Target, a flavodoxin domain-containing protein from Actinomycetes: MNSTIVTTSRSPHGNTRKIADVIATELGAQIHAPGPEAATAVAAADLVGFGSGIYWMNFRRSLREFVASLPAGEGKDAFFFATSGFPQPPVLARYMDGMQQALEAKGFRVVGGFHCRGLDTMGPFGLIGGVNKSSPTASDLESAKAFAQHLAS

Starting design, a 64-residue minibinder: MTEVASEREIGDLILVEVRILRKGEPRPVSKYLFLFVDNLRSPLYFPDRRAAARFIALDRRLRA

In silico complex, binder last:
Amino acid sequence: MNSTIVTTSRSPHGNTRKIADVIATELGAQIHAPGPEAATAVAAADLVGFGSGIYWMNFRRSLREFVASLPAGEGKDAFFFATSGFPQPPVLARYMDGMQQALEAKGFRVVGGFHCRGLDTMGPFGLIGGVNKSSPTASDLESAKAFAQHLAS
Amino acid sequence: MTEVASEREIGDLILVEVRILRKGEPRPVSKYLFLFVDNLRSPLYFPDRRAAARFIALDRRLRA
């Protein structure tokens, strides 16, 4: 299985990148920033992941625009991951469903999503409760690993 | 409209069903979140009931 991850977080110290690295290790995936290289990798992959911090209660605009620009996904499996403050379940589900709809509109099959609290996020929820974590905990990283193992099964 | 429709504890997990009325659609859709009872581990999101059920089944096998 050939897997690729596209994420807007390039800093190895960023929470979104730390989550992406754990998932990539489990899947044997390469990580790309949005752009032509990522689009080529997506076209060649069997499983594709999309991740960013949450900004204005949504995934980063550059990631959303990248998804909208992709050619037909041809039924490939897709997942996504996000970092933010700890929003209430309705808010969390709302932006996750938004990304699901965007990927399905491009012809991908969405298989799941992962959310981690972290400092990479900006916006109302990133400024409110639970946002003092400086990095993912060991427990968060174990959860990301379990999520990735589920995707591989 | 976005609302929690149900919450159910399953071992150390809380399965939360959220109903979302998408723009332009007449009926809401359900999405599934797993939260953890300890409130320390990261939530998971699944697009439908089948995907959520598959995760529960795999999680139990890994713990056995």

The site centres on a target strand running from G113 to R117, which pairs with binder strand 4 through backbone hydrogen bonds. On one side, a target helical stretch carrying P89, P90, L92, A93 and D97 meets binder strands 1 to 3, and binder R22 and K31 form salt bridges with D97. On the other side, a target helix carrying S139, D140, F147 and H150 faces binder strand 4, the loop before it and the binder's helix.

Every structure here is computed, and every gain, loss or neutral effect is a computational estimate rather than a measurement. Each design is made from the best one so far, the incumbent, and compared with it.

Entry for P43A: relative to the starting design, predicted binding improves greatly. Binder P43 sits in strand 4, against target F86, L92 and H115. Alanine gives up that packing but keeps the backbone hydrogen bond to H115. Nearby, binder F36 gains contact with target S143 and binder N39 engages target S139, while binder S42 loses its hydrogen bond to the H115 backbone.

Proline restricts the backbone and has no amide hydrogen, so it often fits poorly in a paired strand. Removing it plausibly lets this segment settle better against the target. P43A is carried forward as the incumbent.

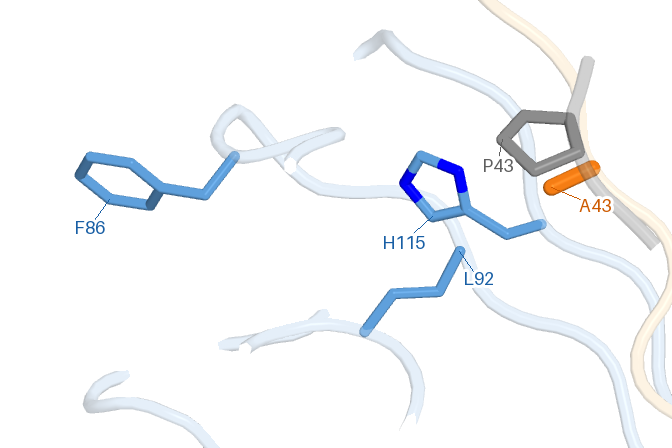
P43A, with the old side chain in gray, the new one in orange, and target F86, L92 and H115 in blue. Throughout, dashed lines are the polar contacts of just the one model drawn; the discussion ignores those that don't recur across predictions.

R41N: predicted binding holds about steady versus the incumbent. In the incumbent, binder R41 reaches from the loop before strand 4 to form a salt bridge with target D140 and hydrogen bonds with target S135 and the R117 backbone. Asparagine loses these, keeping the backbone pairing and packing with R117. It also removes a positive charge close to R117, so relief of repulsion may offset the lost polar contacts. The mutation is not kept.

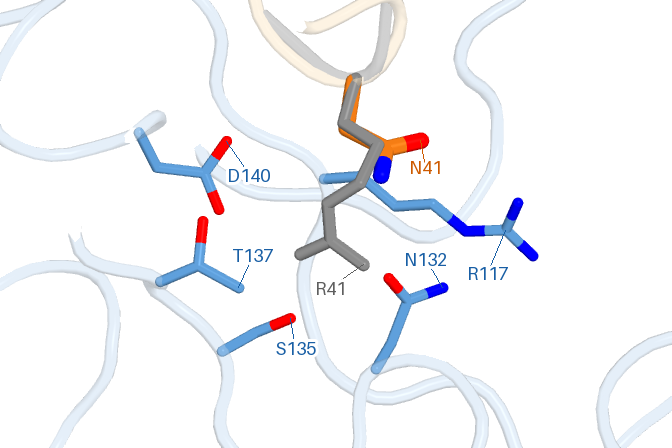
R41N among target R117, N132, S135, T137 and D140.

The predicted outcome of F55T is a large loss of binding. Binder F55 projects from the helix and rests against target H150, which the shorter threonine only grazes. An aromatic ring offers histidine a broad surface that a small, branched side chain cannot supply, and this probably accounts for the loss. Contacts gained elsewhere, including a hydrogen bond from binder N39 to target S139, do not compensate. F55 stays.

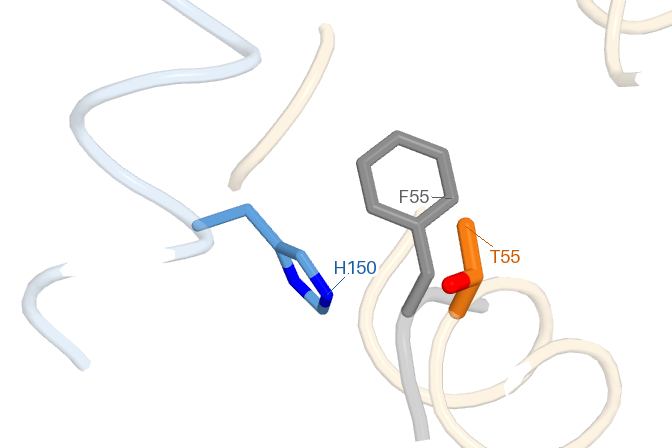
F55T beside target H150.

Bearing F36L, the binder is predicted to bind less strongly. Binder F36, in strand 3, lies against target S143, whereas leucine makes only glancing contact with S139 and S143. Binder N39 also loses its packing against target S139 and its hydrogen bonds to the S139 backbone and D140. The ring may therefore both cover the target helix and help position the neighbouring binder loop. The incumbent stands.

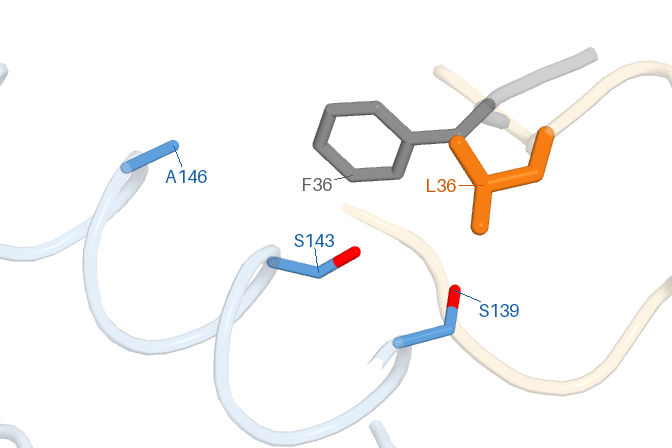
F36L with target S139, S143 and A146.

For L58F, the predicted outcome is a gain of affinity. Binder L58 lies about a helical turn from F55 and only brushes target H150 and S153. Phenylalanine makes fuller contact with both and reaches Q149, suggesting that the larger ring fills space left open by leucine. Binder R41 also gains contact with target T137. The gain comes even though binder R54 loses a hydrogen bond to the target S153 backbone and ends up near the like charge of target R109. The incumbent becomes P43A+L58F.

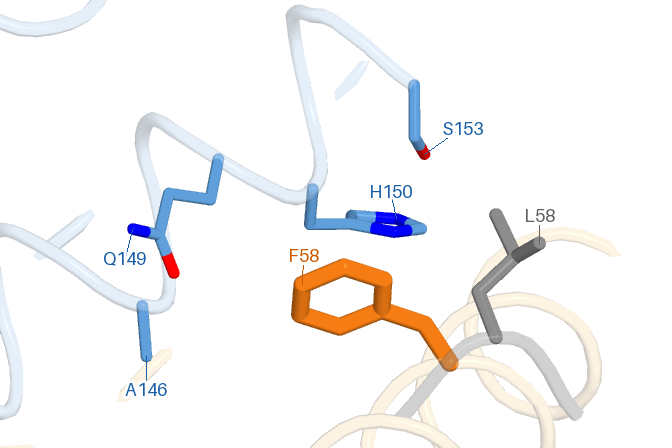
L58F facing target A146, Q149, H150 and S153.

In silico, F55Q should sharply lower affinity. Glutamine at this binder helix position still lies against target H150, as phenylalanine does, so the contacts alone do not explain the drop. A reasonable inference is that reaching H150 is insufficient, and that a flexible polar amide is a poor substitute for a rigid aromatic face. The design is set aside.

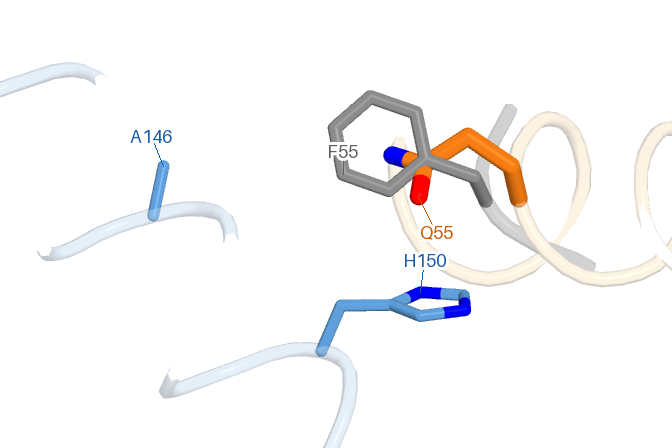
F55Q near target A146 and H150.

Entry for F55L: relative to the incumbent, modelled binding deteriorates severely. Leucine preserves the contact with target H150, and it is hydrophobic and well suited to a helix. Polarity therefore cannot be the whole reason for the losses at binder position 55. Threonine, glutamine and leucine all lack a flat ring, which points to the shape or aromatic character of phenylalanine. F55 is retained.

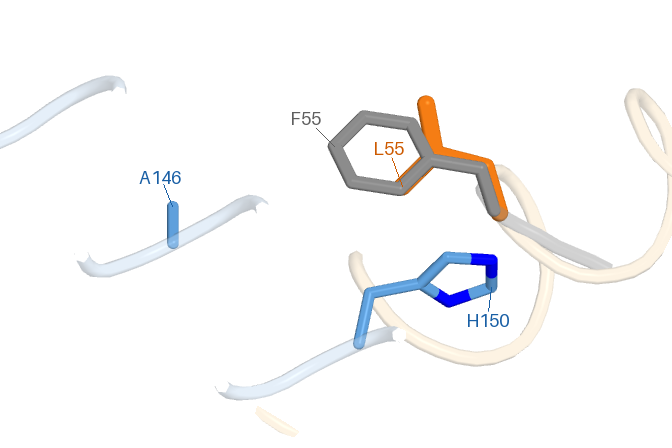
F55L alongside target A146 and H150.

L62R: computed binding stays about level with the incumbent. Binder L62, near the end of the helix, has only marginal contact with target A146 and Q149. Arginine settles against A146 but forms no salt bridge or hydrogen bond with the target. This position appears peripheral enough to accept either a hydrophobic or a charged side chain. L62 remains.

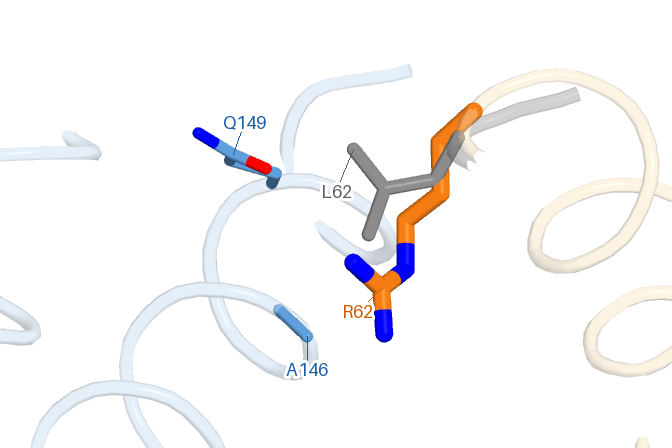
L62R next to target A146 and Q149.

The expected outcome of L44V is no real change in binding. Binder L44, in strand 4, contacts target F114 and F147, and the shorter valine keeps only F147. Valine generally suits strands, which may balance the smaller contact surface, or the F114 contact may simply add little. The incumbent is unchanged.

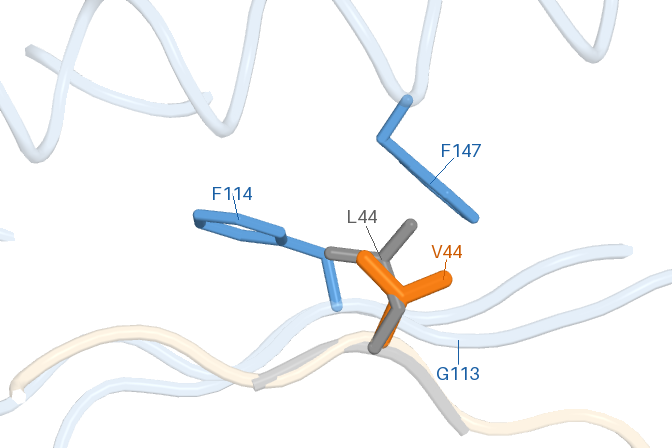
L44V with target G113, F114 and F147.

Bearing F46Y, the binder is expected to bind less strongly. Binder F46, in strand 4, sits against target G112 and H150, and tyrosine keeps these partners, so the contacts offer no explanation. One possibility is that the added hydroxyl is crowded, or is shielded from water without finding a hydrogen-bond partner. F46 stays.

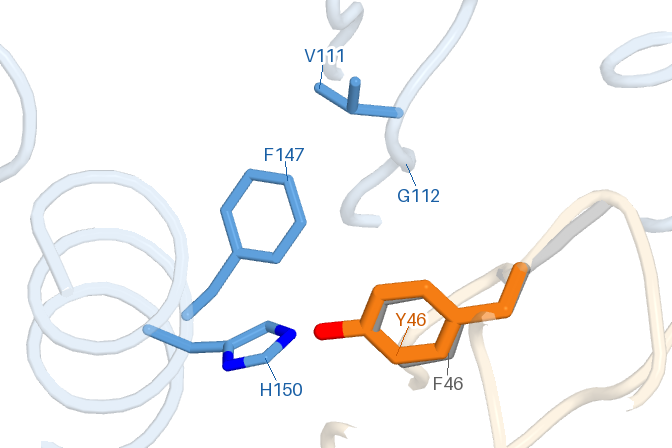
F46Y among target V111, G112, F147 and H150.

For F55S, the predicted outcome is a large loss of affinity. Serine scarcely reaches target H150, against which phenylalanine rests, and binder F58 also loses its contacts with target H150 and S153. This suggests that the F55 ring helps seat the adjoining part of the binder helix as well as making its own contact. The mutation is dropped.

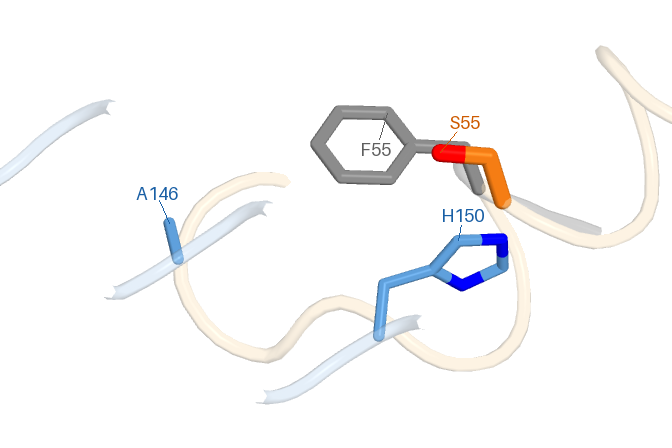
F55S opposite target A146 and H150.

In silico, L35Y should raise affinity. Binder L35, in strand 3, has no consistent contact with the target, while tyrosine extends just far enough to brush target P89 and L92. Its binder neighbour F36 gains contact with target A146. Such light contacts explain the gain only in part, and the larger ring may also adjust how the strand sits against the target. The incumbent becomes P43A+L58F+L35Y.

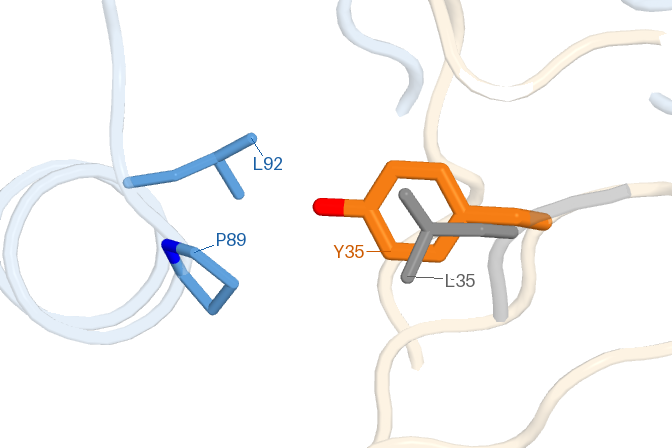
L35Y near target P89 and L92.

Entry for Y45F: relative to the incumbent, predicted binding is essentially unchanged. Binder Y45, in strand 4, nestles against target F80, M96 and G113, and hydrogen-bonds to Q100. Phenylalanine loses the Q100 bond but preserves the packing and the backbone pairing with G113. The hydroxyl seems to add little, perhaps because bonding to Q100 merely replaces bonding to water. Y45 remains.

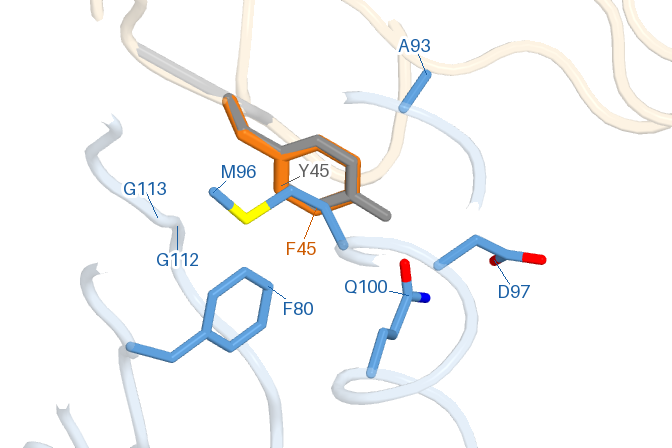
Y45F surrounded by target residues including F80, M96, Q100 and G113.

F46V: modelled binding deteriorates versus the incumbent. The phenylalanine in binder strand 4 spans target G112 and H150, whereas valine maintains no contact with the target. Valine is probably too short to bridge the target's strand and helix here. Together with F46Y, this suggests a preference for a large ring with a nonpolar tip. The incumbent stands.

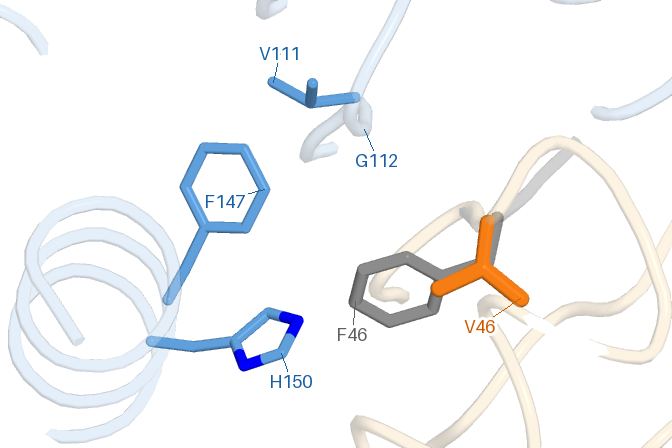
F46V with target V111, G112, F147 and H150.

The computed outcome of F58Q is a loss of binding. Binder F58 spreads over target Q149, H150 and S153, and glutamine exchanges that packing for a hydrogen bond to S153. With both leucine and glutamine faring worse than phenylalanine, broad coverage appears to be worth more at this end of the target helix than a polar link. F58 is retained.

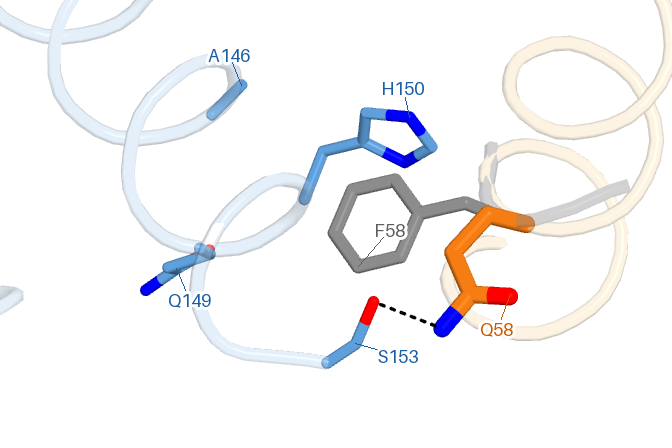
F58Q beside target A146, Q149, H150 and S153.

Bearing V4I, the binder is predicted to bind with about the same strength. Binder V4, in strand 1, touches target P90. Isoleucine also reaches P89, but binder V16 loses its own contact with that proline. The extra methylene seems to redistribute hydrophobic contact without adding much overall. The mutation is not carried forward.

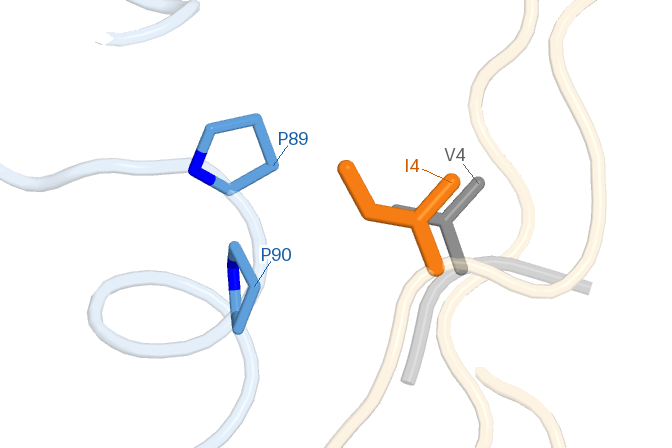
V4I next to target P89 and P90.

For D38N, the predicted outcome is no appreciable change in affinity. Binder D38 lies in the loop between strands 3 and 4 and only skims target S139, as does asparagine. The mutation removes a negative charge while keeping nearly the same shape, so that charge appears unimportant to the interface. D38 stays.

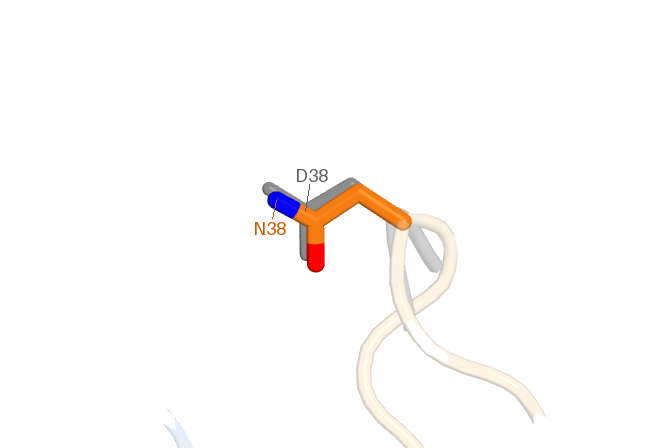
D38N, with no target residue close enough to be drawn.

In silico, A43F should leave affinity much as it is. Like alanine, phenylalanine in binder strand 4 pairs with the backbone of target H115, and it adds packing against L92, M96 and H115. However, binder V16 and V18 lose target P89 and binder L33 loses target L92, although V18 picks up target P90. The ring may gain its contacts at the expense of the neighbouring strands. That such different side chains fare alike supports the inference that P43A helps by removing proline. A43 remains.

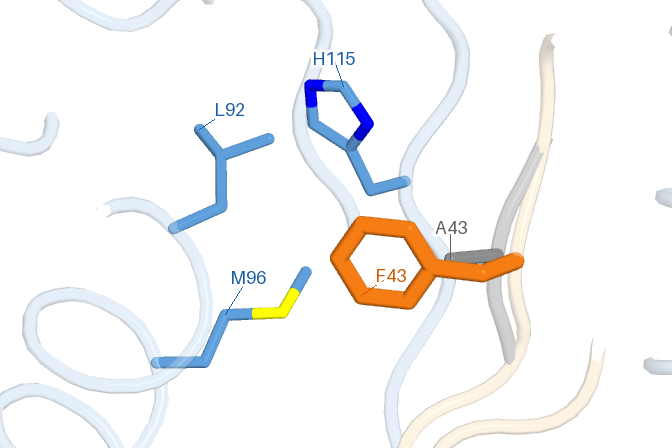
A43F with target L92, M96 and H115.

The best design overall is P43A+L58F+L35Y. It is predicted to bind far better than the starting design, and its interface is modelled with confidence.

Final sequence: MTEVASEREIGDLILVEVRILRKGEPRPVSKYLFYFVDNLRSALYFPDRRAAARFIAFDRRLRA

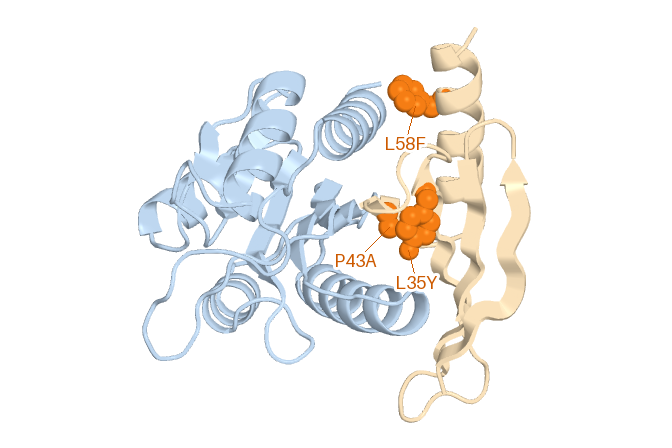
The final complex, with the target in pale blue, the binder in pale orange, and the side chains that differ from the start as orange spheres.

The predictions favor a binder whose strand 4 pairs with the backbone of target G113 and H115. Binder position 43 does well with alanine or phenylalanine, and proline is best avoided. Position 44 accepts leucine or valine against target F147, and position 45 accepts tyrosine or phenylalanine against target F80 and M96.

The clearest side-chain preference is for phenylalanines at binder positions 46, 55 and 58, gathered around target H150. Position 55 is the most sensitive, with threonine, serine, glutamine and leucine all carrying large predicted penalties. Tyrosine and valine are disfavored at 46, as are leucine and glutamine at 58. In binder strand 3, tyrosine at 35 and phenylalanine at 36 are each favored over leucine.

The models also retain hydrophobic cover over target P89 and P90 and salt bridges from binder R22 and K31 to target D97, though no mutation tests those bridges. Binder positions 4, 38, 41 and 62 tolerate the mutations tried. Above all, the predictions favor keeping proline out of the paired strand and keeping aromatic rings against the target helix that carries H150.